User: The target is a YhcH/YjgK/YiaL family protein from Anaerobacterium chartisolvens, or possibly one domain of it: MDKIENAHLYYGMGERIAAGLKFLQQGNMAGMECGRYEIDGCEVYAVVSAYKSQIDEKALFEAHRNYIDIQYIAGGCERIGAAHIGLLKEAKEYDEANDFMLYEGTGDFFVAGQGTFAIFWPHDAHMPGMAEGKPQDVKKVVVKVRV

The starting design is a 64-residue minibinder: MKKRIPIPEKNGKYAVLEVTQHDPMMWRGHLYLNGELIRYKRIYKAYFDETLKELLKEMKEAVQ

Predicted complex (target, then binder):
Amino acid sequence: MDKIENAHLYYGMGERIAAGLKFLQQGNMAGMECGRYEIDGCEVYAVVSAYKSQIDEKALFEAHRNYIDIQYIAGGCERIGAAHIGLLKEAKEYDEANDFMLYEGTGDFFVAGQGTFAIFWPHDAHMPGMAEGKPQDVKKVVVKVRV
Amino acid sequence: MKKRIPIPEKNGKYAVLEVTQHDPMMWRGHLYLNGELIRYKRIYKAYFDETLKELLKEMKEAVQ
Repeated sequence: MDKIENAHLYYGMGERIAAGLKFLQQGNMAGMECGRYEIDGCEVYAVVSAYKSQIDEKALFEAHRNYIDIQYIAGGCERIGAAHIGLLKEAKEYDEANDFMLYEGTGDFFVAGQGTFAIFWPHDAHMPGMAEGKPQDVKKVVVKVRV
Repeated sequence: MKKRIPIPEKNGKYAVLEVTQHDPMMWRGHLYLNGELIRYKRIYKAYFDETLKELLKEMKEAVQ
């Protein structure tokens, strides 16, 4: 994970990753309406959402086989769990139509404050939206980058 | 999307289950008793019916 002002250091990871990061850098993400935004058709797109972070002791890890997630905190703060899928137990069959897999287990949690982004590859299971202390309003942008 | 599922008032108690979706694969369930949040639960698509059933049971128990 890193601060958005350092995103240029990650452009070399790929043209589509760079396009997603540049989208996140261009403006007031905190002020964008919730919804889906195409950056490069289905190859690179962003989803803007707003919610209140919360603790759920039985939350599951999720992963995606066809897309890389760039998760960006535009406002508020949350904890995000991460673990390699090989260290977790599959909870359900892979949902091919939605590119969605659920896992059980434990991982490492980090605090993601405003201006923080994290990149999750298909092998990086993640559990976002957890409260850091008391619940907070979170504005998030998730860039999906096709592998 | 938000949906509210109330239980009619009984003995000065009322409950509402709010189910909110902003991700195609997950909902968030908030159970309120007399306006106070008493339960929060993530409702994954793969476990939707089971989790919703659990929350509805908790809601009914909360107003007894």

What is the site like?

Reply: It is mostly strands and loops. The target's strands present Y51, L60's neighbor E62, F100, L102 and K140, while its loops supply Q54, D56, L60, K92, D95 and P128. Every structure and binding effect here is computed rather than measured. Mutations always refer to the binder, and each trial is compared with the parent sequence, the best design up to that point.

User: The binder's Y44, on strand 4, rests against target A59, L60 and L102 and hydrogen-bonds to the L60 backbone. Is Y44G a stronger or weaker binder than the parent sequence?

Reply: Far weaker, as predicted, with no dependable binding arrangement. Glycine removes both the ring and its hydroxyl, and probably loosens the strand too.

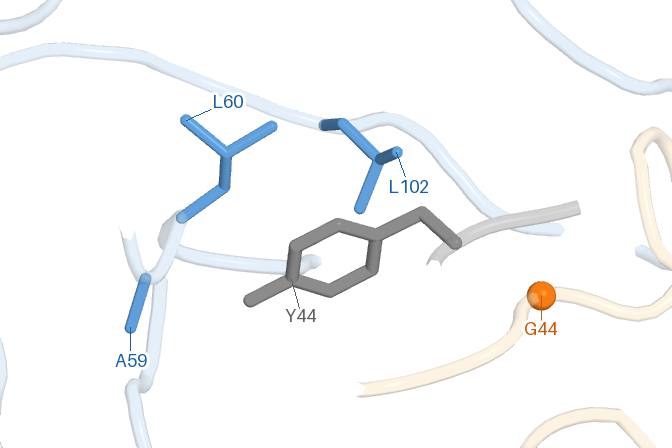
Y44G beside target A59, L60 and L102, with the old side chain gray, the new one orange and target residues blue. Only one of the repeated predictions is pictured each time, with dashes for its possible hydrogen bonds; only those that persist from model to model count as bonds in the text.

User: M25, in a binder loop, touches target D95, N98 and F100. What is your best estimate of whether M25Y strengthens, weakens or preserves binding?

Reply: It weakens it greatly, by this estimate, and the binder's placement becomes uncertain. A rigid ring may not fit where flexible methionine does.

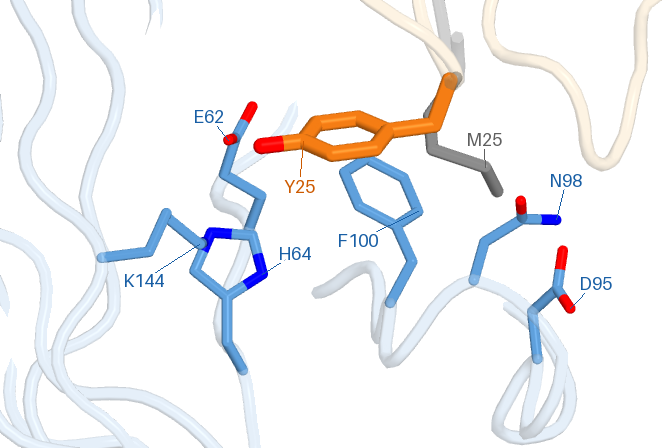
M25Y with target residues including D95, N98 and F100.

User: M59, in the binder's helix, has no consistent contact with the target. Would M59A disrupt binding?

Reply: No, predicted binding looks undisturbed. Alanine also stays off the interface and generally suits helices. With no gain, the parent sequence stands.

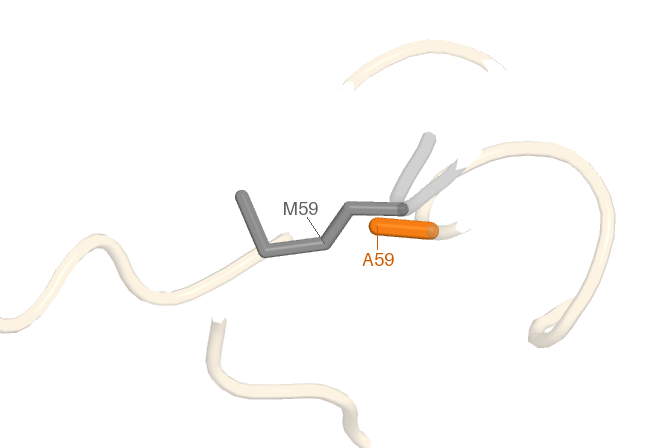
M59A, with no target residue near enough to draw.

User: The binder's loop residue Y47 lies against target L60, K92 and L102 and hydrogen-bonds to the A91 backbone. If Y47V were made, would binding suffer?

Reply: Yes, it is predicted to suffer badly, and no clear complex emerges. Valine cannot make that hydrogen bond and is probably too short to cover the leucines.

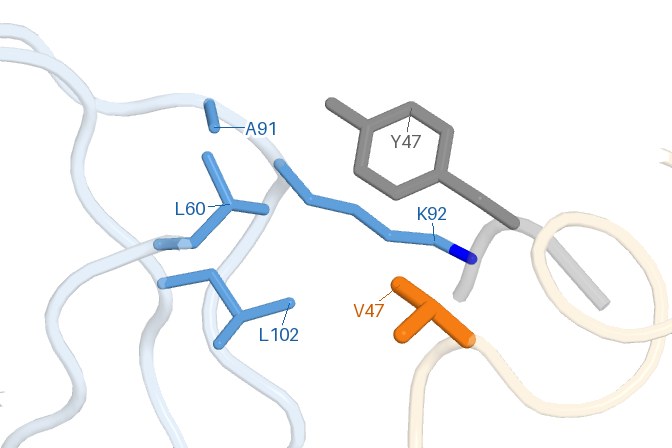
Y47V with target L60, A91, K92 and L102.

User: Next door, A46 touches target K92. Would leaving A46L off the panel mean missing a better binder?

Reply: No, predicted binding declines sharply, without a reliable placement. Leucine's bulk may crowd this loop against the target.

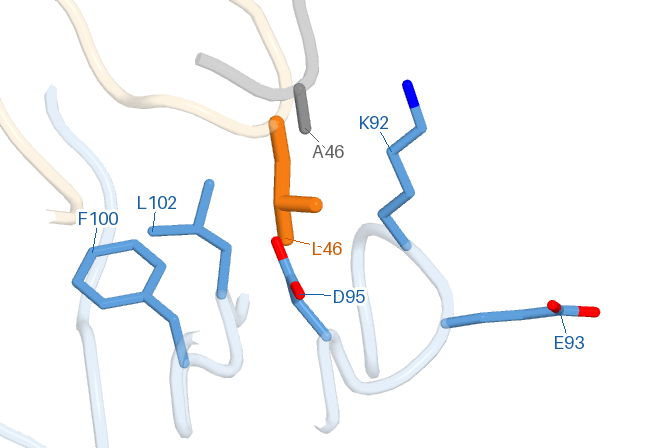
A46L with target residues including K92, D95 and F100.

User: Back to M25, beside target D95, N98 and F100. True or false: M25L would outperform the parent sequence.

Reply: False, it is predicted to underperform by a wide margin, with the docking unresolved. Since tyrosine also fares poorly, the position seems to need methionine's slim, unbranched shape as well as its hydrophobicity.

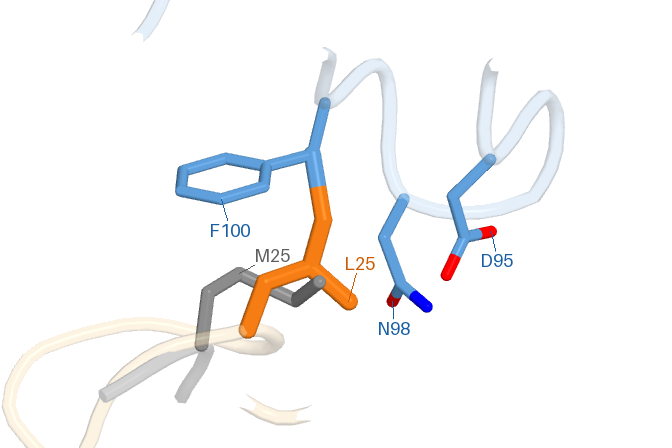
M25L with target D95, N98 and F100.

User: Y40, on binder strand 4, leans on target Q54 and D56. Is Y40N stronger or weaker?

Reply: Weaker, by prediction, and its position on the target is in doubt. Although those neighbors are polar, a broad ring probably covers them better than a small amide does.

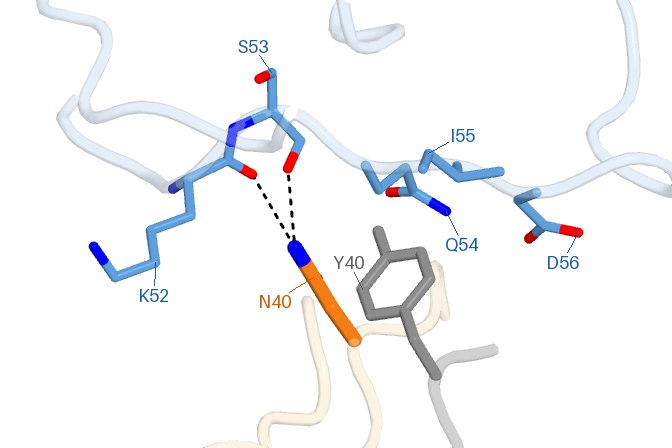
Y40N with the target stretch from K52 to D56.

User: Take M25L/Y40Q, replacing the methionine by target F100 and the tyrosine by target Q54 and D56. Does it strengthen, weaken or preserve binding?

Reply: It weakens it, by this estimate, again without a trustworthy complex. The drop is smaller than for M25L alone, but there are no contacts to explain that or to show that glutamine helps.

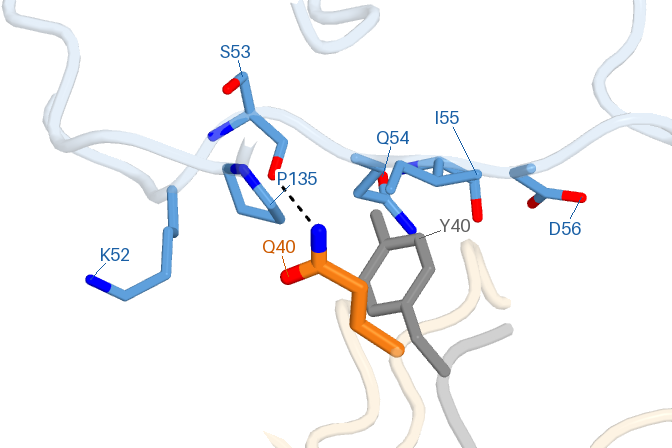
The Y40Q mutation with target residues including Q54 and D56.

User: R28, on binder strand 3, lies against target Y51, and Y40 against target Q54 and D56. Would R28F/Y40F disrupt binding?

Reply: No, it enhances predicted binding and becomes the parent sequence. Both phenylalanines keep the old partners, but the binder shifts. Its H22 gains contact with target P128 and a hydrogen bond to K140, while its R42 loses hydrogen bonds to D56 and G129, and its D23 comes near the like-charged target E62. Pairing F28 with the Y51 ring may help, though neither mutation can be credited alone.

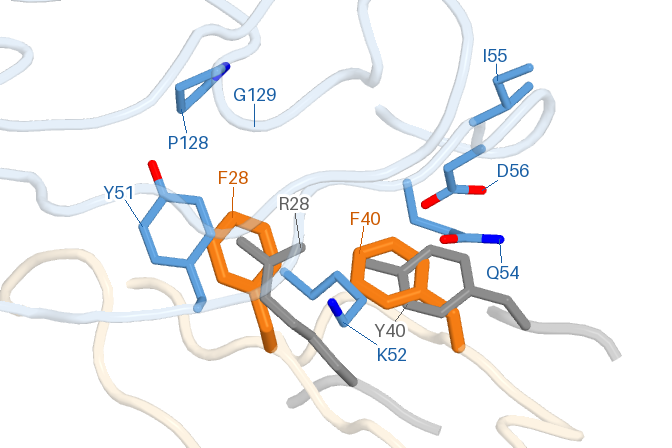
R28F/Y40F with target residues including Y51, Q54 and D56.

User: Binder M26 only grazes target E62 and P128. R42 forms a salt bridge with target D56, touches A59 and hydrogen-bonds to the P128 backbone. Would binding suffer with M26Y/R42D?

Reply: Yes, severely in the prediction, which finds no settled arrangement. Putting an acid opposite D56 plausibly turns attraction into repulsion, but the tyrosine could also contribute.

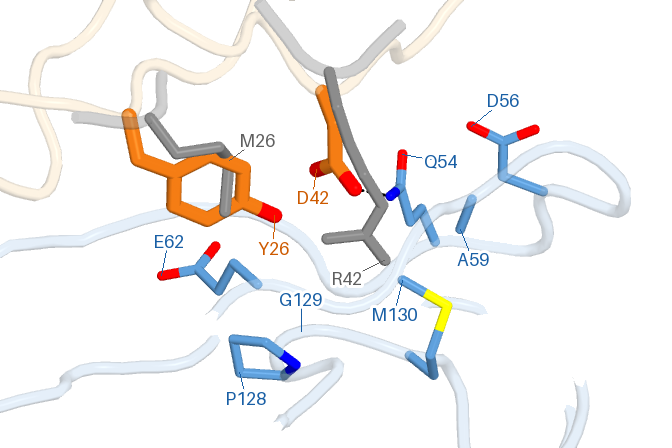
M26Y/R42D with target residues including D56, E62 and P128.

User: Binder Q21 brushes target S49, and Y32 has no lasting target contact. Would skipping Q21S/Y32F mean missing a better binder?

Reply: No, predicted binding falls steeply and the placement is unclear. The contacts don't explain this. Both residues sit on strands, so one or both may support the binder's own fold.

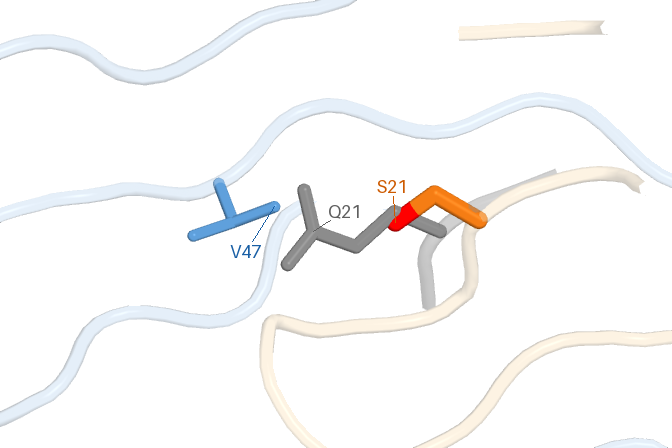
The Q21S mutation near target V47.

User: H22, on binder strand 2, touches target Y51 and P128 and hydrogen-bonds to K140. True or false: H22I would outperform the parent sequence.

Reply: False, the two are predicted to roughly tie, so the parent sequence stays. I22 keeps Y51, gives up P128 and has a backbone hydrogen bond with K140. Nearby, the binder's P24 trades target Y45 for V142, and its H30 switches a hydrogen bond from K52 to Q54. The gains and losses seem to cancel.

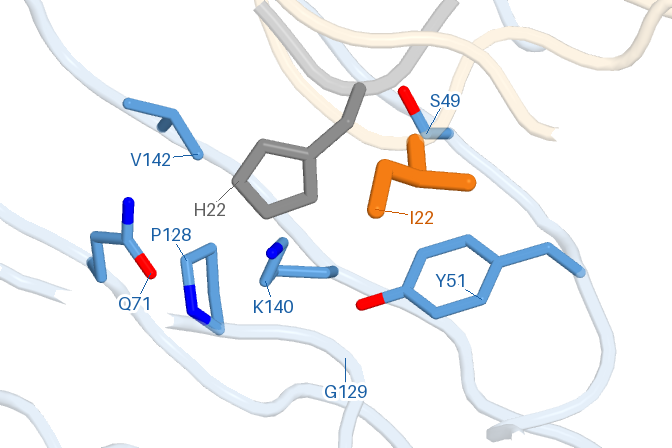
H22I with target residues including Y51, P128 and K140.

User: The binder's F28 sits against target Y51. Is F28Y stronger or weaker?

Reply: Much weaker, according to the prediction. Tyrosine still meets Y51, and the binder's D23 now lies near another acid, target D69. The added hydroxyl may be hard to accommodate, though the contacts hardly explain so large a loss.

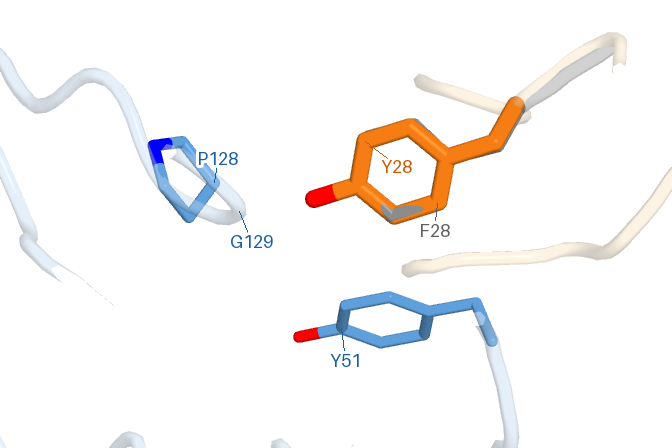
F28Y with target Y51, P128 and G129.

User: Binder Y44 now contacts target L60, F100 and L102 and still hydrogen-bonds to the L60 backbone. What is your estimate for Y44H?

Reply: It weakens binding, by this estimate. Histidine keeps F100 and L102 but loses both interactions with L60, and new contacts from binder T20 and Q21 evidently don't compensate. Together with the glycine result, this suggests that tyrosine's full reach matters.

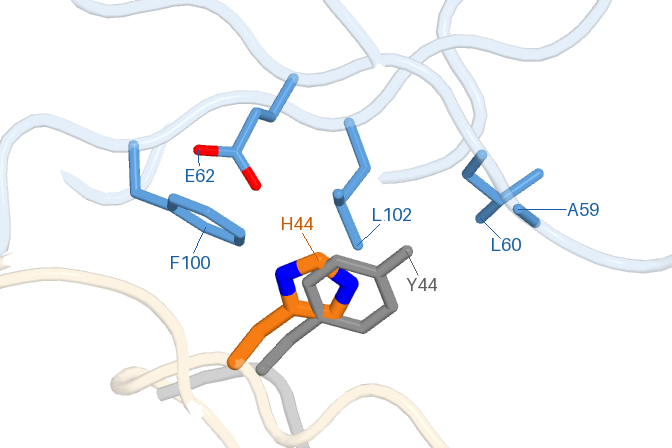
Y44H with target residues including L60, F100 and L102.

User: Binder A46 still touches target K92. Would A46P disrupt binding?

Reply: No, it is predicted to enhance binding, and it is carried into the parent sequence. Proline contacts target D95, N98 and F100 instead. Binder T20 gains target Y51 and H22 gains a backbone hydrogen bond with S49, while binder M25 loses N98 and Y44 loses its packing against L60. Unlike leucine, proline is compact and restricts the backbone, so it may hold the loop in a suitable shape.

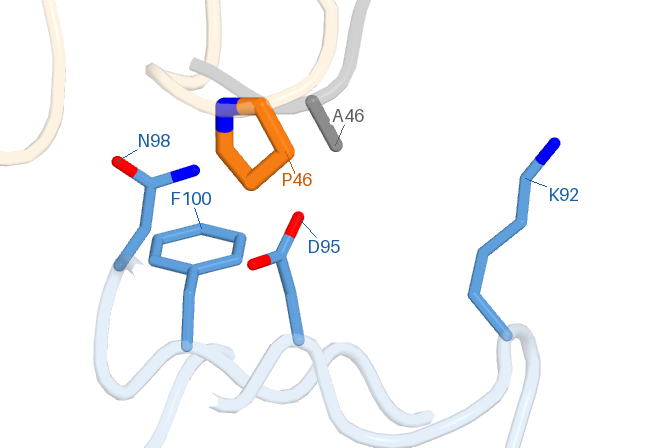
A46P with target K92, D95, N98 and F100.

User: Binder D23 touches target V142 and lies near the acids E62 and D69, while F28 meets target Y51. If D23E/F28A were made, would binding suffer?

Reply: Yes, heavily, and the prediction gives no credible docking. Alanine removes the ring facing Y51, and glutamate may carry its negative charge closer to the target's acids. Either could be responsible.

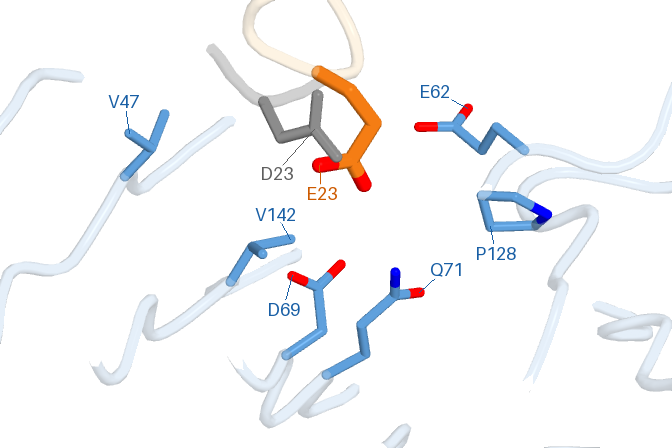
D23E, laid onto the earlier design's pose, with target residues including E62, D69 and V142.

User: Consider F28W, at that same contact with target Y51. Would omitting it mean missing a better binder?

Reply: No, predicted binding declines markedly, even though tryptophan reaches target Q54 and G129 as well as Y51. More contact need not mean a better fit. As with tyrosine, a ring system larger than phenylalanine's seems poorly accommodated.

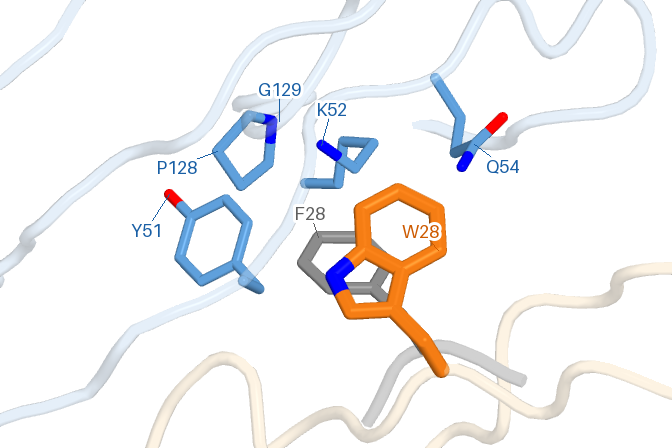
F28W with target residues including Y51, Q54 and G129.

User: H30, on binder strand 3, makes only glancing contact with target K52. True or false: H30R would outperform the parent sequence.

Reply: True, it is predicted to outperform it, so R30 is kept. Arginine lies along target K52 and hydrogen-bonds to the backbone of K52 and S53. Its length and hydrogen-bond donors probably let it reach backbone carbonyls, despite the lysine's matching charge.

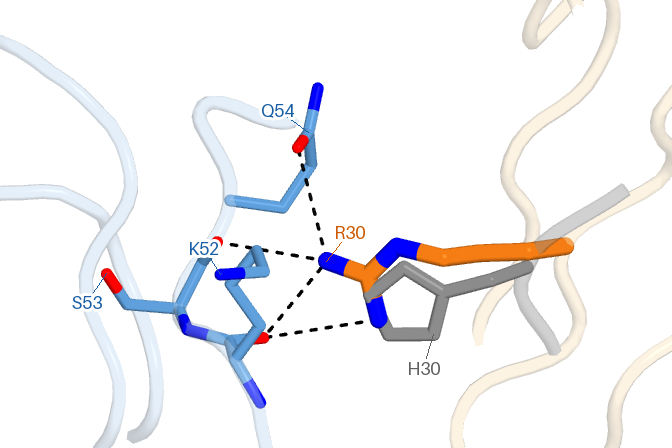
H30R with target K52, S53 and Q54.

User: Binder T20 touches target Y51. H22 contacts target Y51, P128 and K140, with hydrogen bonds to S49, Y51 and K140. Is T20V/H22I stronger or weaker?

Reply: Stronger, by prediction, making it the new parent sequence. Both new side chains rest on Y51, and I22 has a backbone hydrogen bond with K140. Binder M26, F28 and R30 gain target P128, S53 and Q54 respectively, and D23 moves away from target D69. Valine and isoleucine suit strands and may form a better nonpolar surface for Y51. H22I alone was neutral in an earlier parent sequence, so this gain could come from valine, the pairing or the changed background.

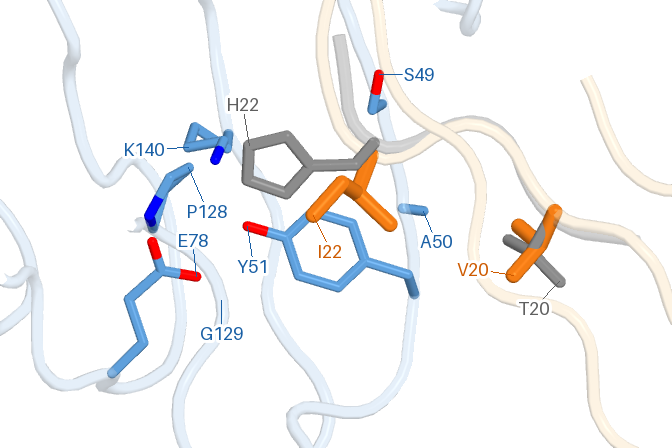
T20V/H22I with target residues including S49, Y51 and K140.

User: Which design is best overall?

Reply: The one carrying T20V/H22I/R28F/H30R/Y40F/A46P, which is predicted to bind far better than the start and has a confidently modelled interface.

Its sequence is: MKKRIPIPEKNGKYAVLEVVQIDPMMWFGRLYLNGELIRFKRIYKPYFDETLKELLKEMKEAVQ

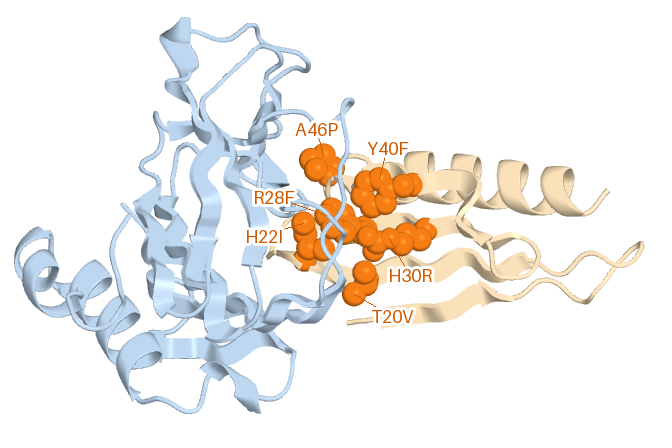
The whole final complex, with the target pale blue, the binder pale orange and side chains that differ from the start as orange spheres.

User: What does this target want from a binder?

Reply: The predictions favor a nonpolar cluster around target Y51, made of binder V20, I22 and F28. Phenylalanine suits position 28, where tyrosine and tryptophan are strongly disfavored.

Around target L60, F100 and L102, they favor tyrosines at binder positions 44 and 47, flexible methionine at 25 and compact proline at 46. Avoid shrinking those tyrosines, putting leucine or tyrosine at 25, or putting leucine at 46.

Along target K52 to D56, they favor arginine at 30 for backbone hydrogen bonds and an aromatic ring rather than an amide at 40. Arginine at 42 supplies the salt bridge to target D56, so an acid there looks risky, although that substitution appears only in a pair.

Two like-charge pairings remain, binder D23 near target E62 and binder R39 near target K58, and whether relieving them would improve predicted binding is untested. Little or no contact is also no guarantee that a change is harmless: the helix tolerates M59A in the predictions, but the strands do not tolerate Q21S/Y32F.